Designing a minibinder for a DoxX family protein

The target is a DoxX family protein from Actinomycetes, possibly a single domain of it: MSLVRTVARPLLAAIYIKGGIDAFRQPGPRVDKAAPLAHTLAGPLHLPDDPELLVRANGVAQAAFGTLLAFGRFPRLSAAVLAASTVPTTLAGHAFWEESDPAQRKAQLTHFLKNLSMLGGLLLAAVDTEGRPGLAYRAGMASDAVGRTAKQTRREAKHLARTARREAKIAALQARDAVG

The starting binder is: GEAETVGRMATAMTRLTTLSQEFAASDSPDEMASLKEQIKATIKRIFSLFVELLDAQDAAEAAEDHN

Computed backbone of the complex, before any changes:
């Protein structure tokens, strides 16, 4: 079990960190595909209706939570946030069943299956609580110097997790209704 | 709980993969239309299971706070 978990987590992290940095630095390619979803979600989530800003913000979230996933810190939070980003993006960008051009349909099917595989990896990470020893060891020197800061960081992470889960539920229900 | 919901999601994702491959291989408009509806239904089920997973995580966190 640990070998698959050990390999899958770093691979997922690398994809999301790279994609997040790209989305933050170069949002343009993503904005047109994201705009309809951004318009749908901005009101319920109390966000500015600005697709470029939302693409950049999503990129920051992917990079940040991908990094947390890589270190095994807050794996349930990281997996939930990344899944909340991946599911709507896949539907907005890779709905191969709505594509009329056979060549574009095959290309979209390939991307859809890639994202579905990534979502499977996130599900494994969502139930995985074994990141503690590695993350605690790598962060141990910092925690010795700032022990009370570590406790405050855990409390802040729980608050962020509750908020992220609420937003993810809203987004998932909106996306489910949009499928038709 | 969480593990059961993840198992159900894995099953739904496997079904979605199978339906998608059958759709891509089909030349029959009637078969493609039927597969499209099954694909959409399976996607909706995956979204519902994702919400259920998030609810299970909320419940687990609330139980931890009480203990």
């Amino acid at each position: 079990m640990s070998l698959v978990r050990t390999v899958a987590r770093p691979l997922l992290a690398a994809i999301y960190i790279k994609g997040g940095i790209d989305a933050f630095r170069q949002p343009g390619p993503r904005v047109d595909k994201a705009a309809p979803l951004a318009h749908t979600l901005a009101g319920p989530l109390h966000l500015p209706d600005d697709p470029e800003l939302l693409v950049r913000a999503n990129g920051v979230a992917q990079a940040a939570f991908g990094t947390l996933l890589a270190f095994g810190r807050f794996p349930r939070l990281s997996a939930a946030v990344l899944a909340a980003s991946t599911v709507p993006t896949t539907l907005a960008g890779h709905a191969f069943w709505e594509e009329s051009d056979p060549a574009q349909r095959k290309a979209q099917l390939t991307h859809f299956l890639k994202n579905l595989s990534m979502l499977g990896g996130l599900l494994l990470a969502a139930v995985d609580t074994e990141g503690r020893p590695g993350l605690a060891y790598r962060a141990g020197m910092a925690s010795d110097a700032v022990g009370r800061t570590a406790k405050q960081t855990r409390r802040e992470a729980k608050h962020l997790a509750r908020t992220a889960r609420r937003e993810a539920k809203i987004a998932a229900l909106q996306a489910r209704d949009a499928v038709g | 709980g969480e593990a059961e919901t993840v198992g159900r999601m894995a099953t739904a994702m496997t079904r979605l993969t199978t339906l998608s491959q059958e759709f891509a291989a089909s030349d029959s408009p009637d078969e493609m239309a039927s597969l499209k509806e099954q694909i959409k239904a399976t996607i909706k089920r995956i979204f519902s299971l994702f919400v259920e997973l998030l609810d299970a995580q909320d419940a687990a966190e609330a139980a931890e706070d009480h203990n």

Every structure and outcome here is a computed prediction, not a measurement.

What does p.Ser20Ile + p.Asp30Glu + p.Ile43Gln do to the starting binder? The combination is predicted to impair binding. In the parent, meaning the best design so far, Ser20 rests against target Phe96, Ile43 meets target Leu91 and Trp97, and Asp30 has no steady partner. The variant cannot be placed reliably on the target. A polar glutamine may suit those greasy neighbours poorly, but this step cannot separate the three substitutions.

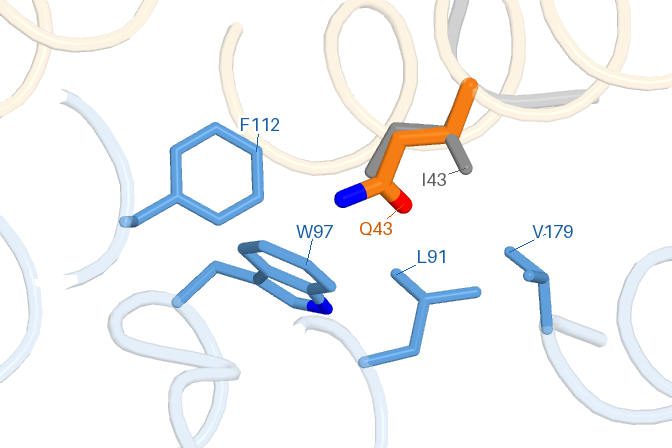
Binder p.Ile43Gln, laid onto the parent's pose, with the old side chain gray, the new one orange and target Leu91, Trp97, Phe112 and Val179 blue. Each close-up shows one of several predicted models, with close polar atoms joined by dashes; the discussion ignores those that don't recur across predictions.

How does p.Gln57Tyr fare? The modelled interface deteriorates. Gln57, on the binder's second helix, lies against target Arg165. Tyrosine replaces a flexible amide with a large, rigid ring that may be hard to fit here, although its actual position is uncertain.

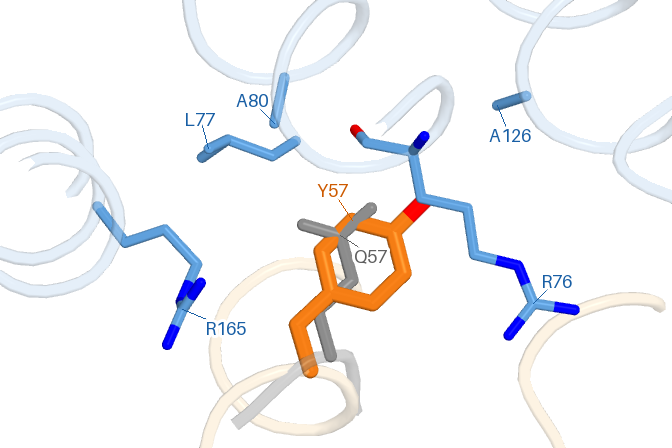
Binder p.Gln57Tyr with target Arg76, Leu77, Ala80 and Arg165.

What about p.Ile43Leu alone? It is predicted to be harmless, and the parent stays. Leucine keeps the size and hydrophobicity that binder Ile43 presents to target Leu91 and Trp97, which may explain the tolerance. The variant's placement is too doubtful to say whether those contacts survive.

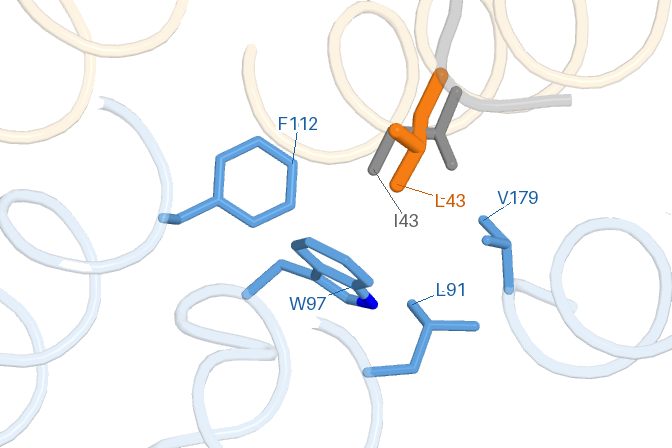
Binder p.Ile43Leu with target Leu91, Trp97 and Phe112.

What follows from p.Met13Ile + p.Leu16Val + p.Lys44Glu? This step is predicted to be harmful. On the parent's first helix, Met13 touches target Leu116 and Leu119, and Leu16 touches target Phe112 and Leu116. Binder Lys44 lies along target Arg176 and Val179 and hydrogen-bonds to the backbone of Gly180. No dependable arrangement emerges for the variant; the shorter reach of the branched side chains and the charge reversal are both plausible causes.

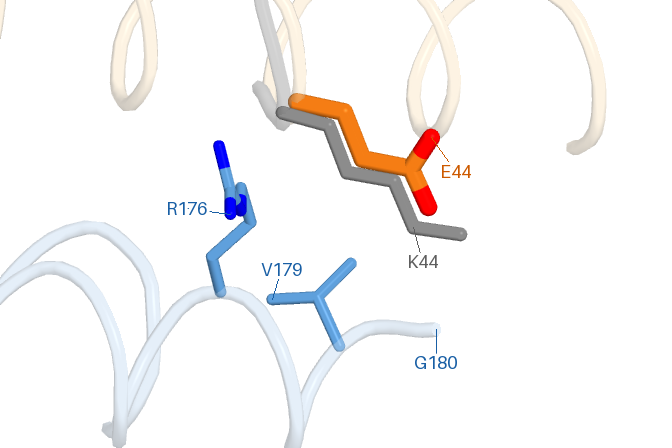
Binder p.Lys44Glu with target Arg176, Val179 and Gly180.

How does the binder respond to p.Leu54Tyr? The substitution is predicted to impair binding. Binder Leu54 sits against target Arg165, Ala168 and Lys169, whose hydrocarbon portions suit an aliphatic neighbour. A longer ring with a polar tip may crowd this spot, though the model offers no trustworthy view of it.

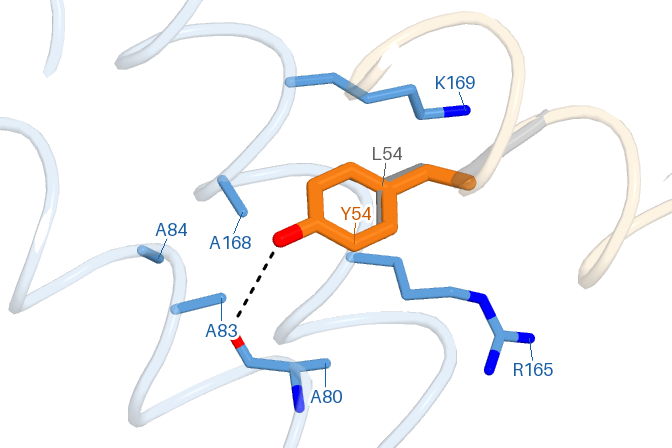
Binder p.Leu54Tyr with target Arg165, Ala168 and Lys169.

And p.Asp58Trp, one helical turn further along? The modelled interface deteriorates. Binder Asp58 forms salt bridges with target Arg165 and Lys169, which a neutral tryptophan cannot make. The new contacts are unresolved, but losing an acid beside these basic residues is a likely cost.

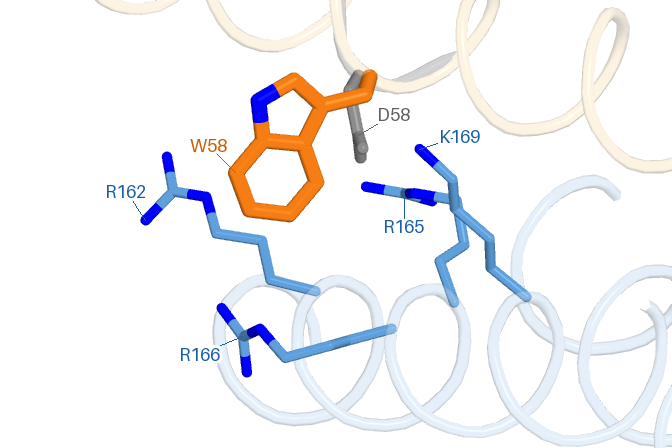
Binder p.Asp58Trp with target Arg162, Arg165, Arg166 and Lys169.

What is the effect of p.Lys44Ser? It is predicted to be harmful. Serine is probably too short to follow the binder's lysine along target Arg176 and Val179 to the Gly180 backbone, and it also lacks the charge. This reading rests on the parent, since the variant has no well-defined binding position.

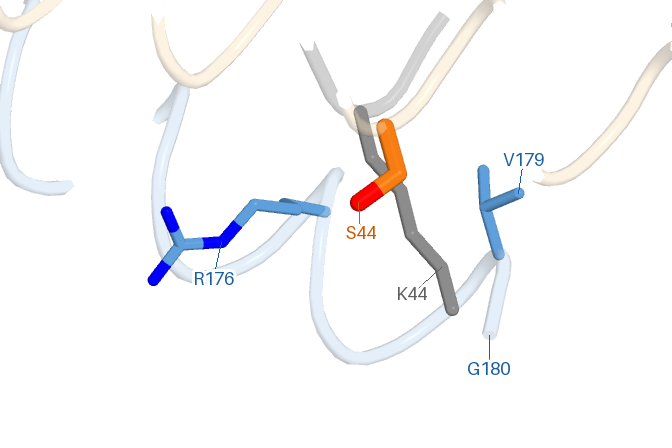
Binder p.Lys44Ser with target Arg176, Val179 and Gly180.

What happens with p.Phe47Leu? The modelled interface improves, and this variant becomes the parent. In the middle of the binder's second helix, Leu47 retains phenylalanine's contacts with target Val87, Ala172, Ala175 and Arg176 while giving up Leu91 and Val179. Nearby, binder Phe50 gains a contact with target Ala80. A smaller side chain that is still hydrophobic may let the helix settle more comfortably on this alanine-rich surface.

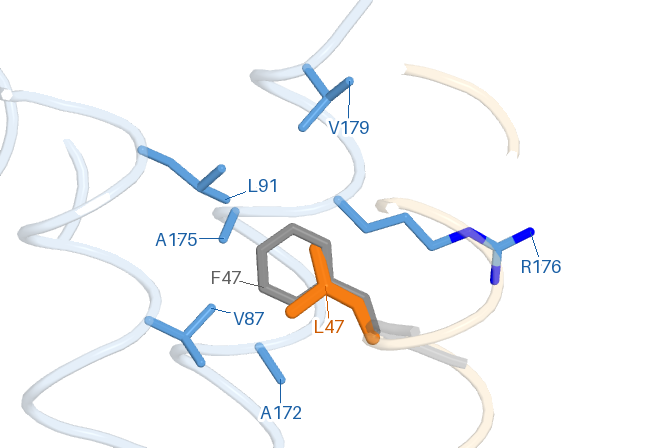
Binder p.Phe47Leu with target Val87, Leu91, Ala172, Ala175 and Arg176.

Does p.Thr5Ile make a difference? The modelled interface is essentially unchanged, and the substitution is not kept. Neither side chain at this position on the binder's first helix touches the target steadily, so the added hydrophobicity probably has nothing to act on.

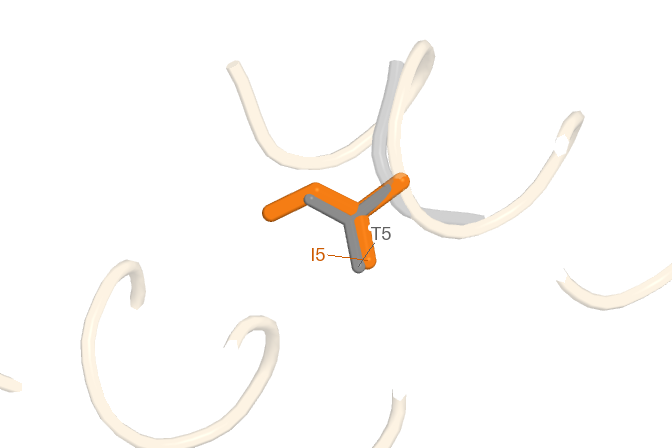
Binder p.Thr5Ile, with no target residue close enough to draw.

How about p.Ser20Val? It is predicted to impair binding severely. The binder's small Ser20 sits against target Phe96, whereas the valine variant finds no convincing fit. Valine branches close to the backbone and may crowd the ring. The earlier step containing isoleucine here agrees with that idea, although loss of the serine hydroxyl could also matter.

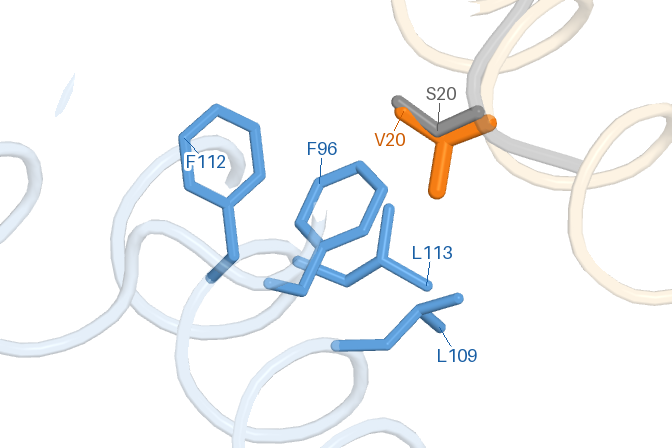
Binder p.Ser20Val with target Phe96, Leu109, Phe112 and Leu113.

What comes of p.Ser28Asp + p.Lys44Arg + p.Leu47Phe? Together they are predicted to be harmful. In the parent, Ser28 is a loop residue without a steady target contact, while Lys44 and Leu47 both meet the target helix around Arg176. The variant's contacts cannot be read with confidence. Restoring phenylalanine undoes an earlier gain and is the natural suspect, but the other substitutions may contribute.

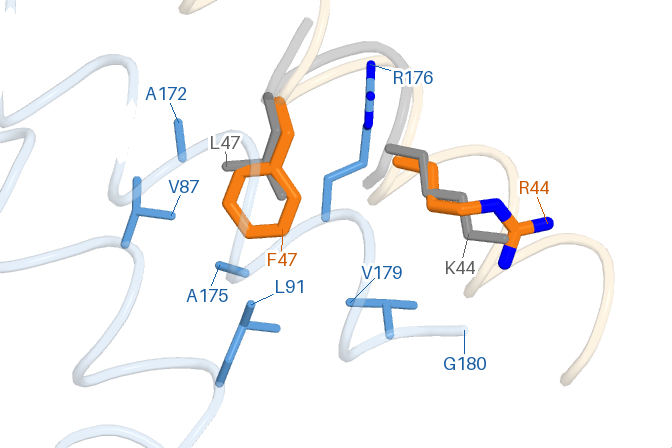
Binder p.Lys44Arg + p.Leu47Phe with target Val87, Ala172, Arg176, Val179 and Gly180.

Where does p.Phe50Leu lead? It is predicted to improve binding and joins Leu47 in the parent. Binder Leu50 stays on target Ala83 and Ala84 but drops the ring's contacts with Ala80, Ala168 and Ala172. Meanwhile, binder Gln57 gains a hydrogen bond to the backbone of target Arg76. As at position 47, less bulk may allow a better fit elsewhere, even though the side chain itself touches less.

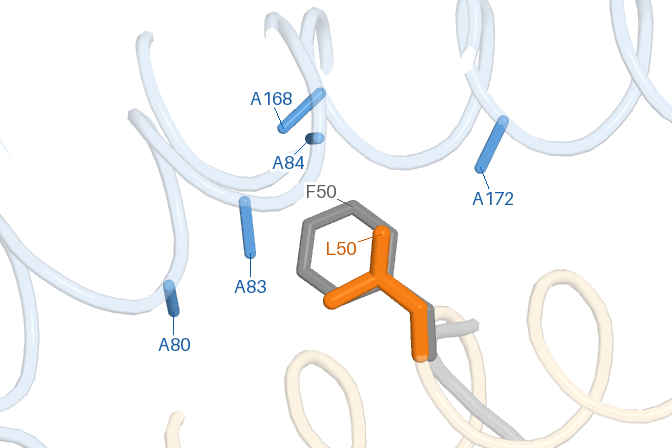
Binder p.Phe50Leu with target Ala80, Ala83, Ala84, Ala168 and Ala172.

What does p.Ala3Arg + p.Met13Lys + p.Ile43Leu do? The modelled interface improves greatly, and all three pass into the parent. Binder Arg3 only grazes target Val127, as alanine does, and also brushes Thr129. Binder Lys13 keeps methionine's contacts with target Leu116 and Leu119, presumably through its hydrocarbon stem, and trades Leu123 for Gly120. Binder Leu43 retains target Trp97 but loses Leu91 and Phe112. These contacts do not explain so large a gain. Leu43 alone makes little difference in the starting design, and no single substitution can take the credit.

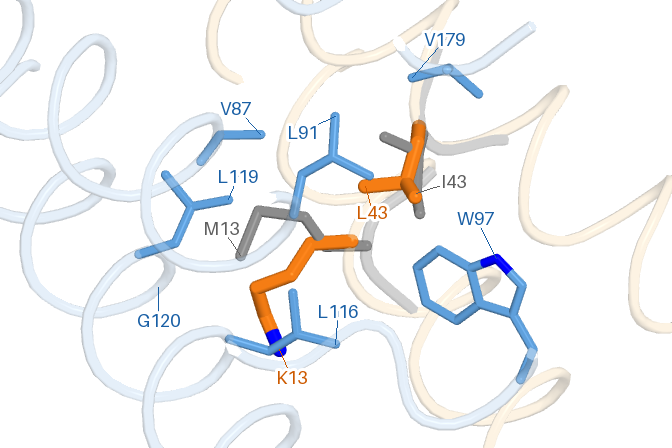
Binder p.Met13Lys + p.Ile43Leu with target Leu91, Trp97, Leu116, Leu119 and Gly120.

How does p.Lys44Arg fare by itself? It is predicted to be harmless, and the parent keeps its lysine. Arginine preserves the contacts with target Arg176 and Val179 and the hydrogen bond to the Gly180 backbone. Set beside serine and the step containing glutamate, this suggests that a long, positive side chain suits the position.

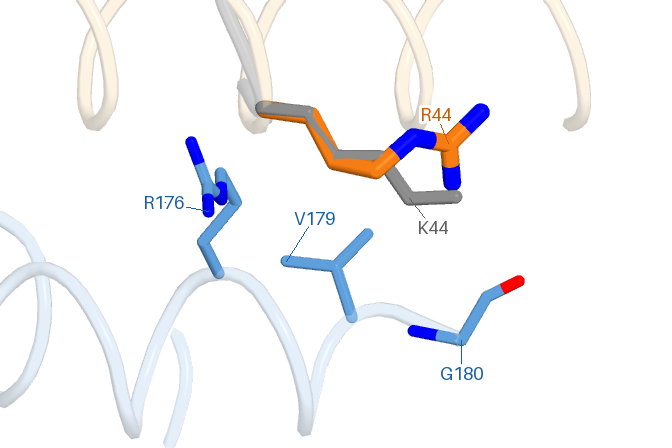
Binder p.Lys44Arg with target Arg176, Val179 and Gly180.

What is the result of p.Lys13Glu + p.Val51Ile + p.Glu61Arg? The modelled interface deteriorates sharply, so the parent stays. Binder Glu61 forms salt bridges with target Arg162 and Arg165; arginine loses both and puts a positive charge near Arg165. Binder Glu13 keeps target Leu116 and hydrogen-bonds to the Gly120 backbone, but loses Leu119. Binder Ile51 adds target Ala172 to valine's contact with Leu173. Repulsion at position 61 is a plausible cause, though it is not tested alone.

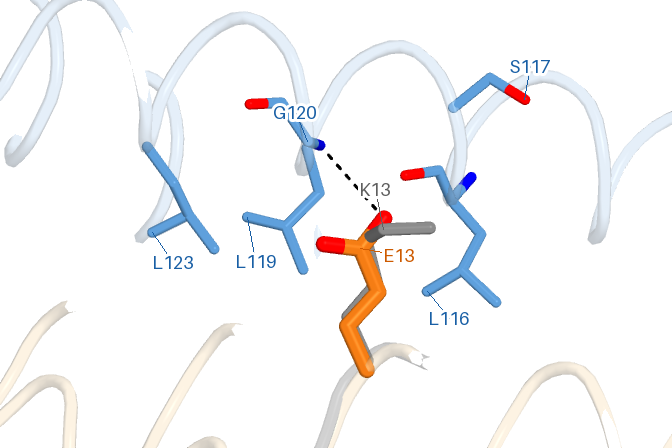
Binder p.Lys13Glu with target Leu116, Leu119, Gly120 and Leu123.

The best design overall carries p.Ala3Arg + p.Met13Lys + p.Ile43Leu + p.Phe47Leu + p.Phe50Leu. Its interface is modelled with confidence, and it is predicted to bind far better than the starting design. Its sequence is: GERETVGRMATAKTRLTTLSQEFAASDSPDEMASLKEQIKATLKRILSLLVELLDAQDAAEAAEDHN

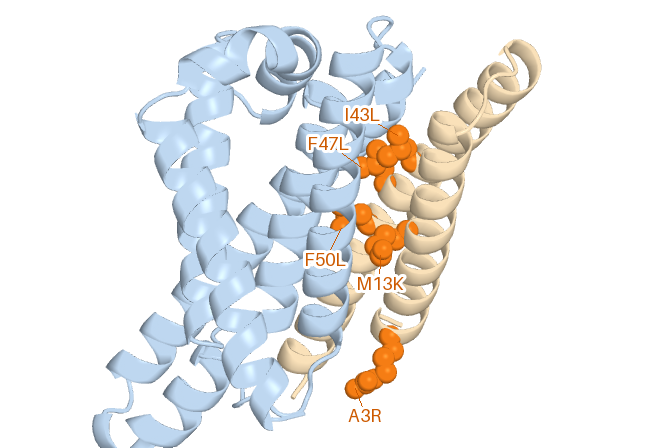
The final complex, with the target pale blue, the binder pale orange and the side chains that differ from the start as orange spheres.

So what does this target want from a binder? At the centre of the interface, the predictions favor medium-sized aliphatic side chains: binder Leu47 against target Val87, Pro88, Ala172, Ala175 and Arg176, binder Leu50 against target Ala83 and Ala84, and binder Leu54 beside target Ala168. Leucine or isoleucine serves at binder position 43, which joins Phe23 and Ile39 around target Trp97. On the first helix, binder Lys13 and Leu16 cover the patch around target Leu116, and a small Ser20 meets target Phe96. Support for binder Lys13 and Arg3 comes only as a package with Leu43.

Around that centre, the predictions favor complementary polar groups. Binder Asp55, Asp58, Glu61 and Asp65 form an acidic stripe facing target Lys158, Arg162, Arg165 and Lys169. Binder Gln57 and a lysine or arginine at position 44 supply hydrogen bonds to the target backbone. The modelled results argue against aromatic rings at binder positions 47, 50, 54, 57 and 58, branched bulk at 20 and a short side chain at 44. Less directly, they also warn against a positive charge at 61.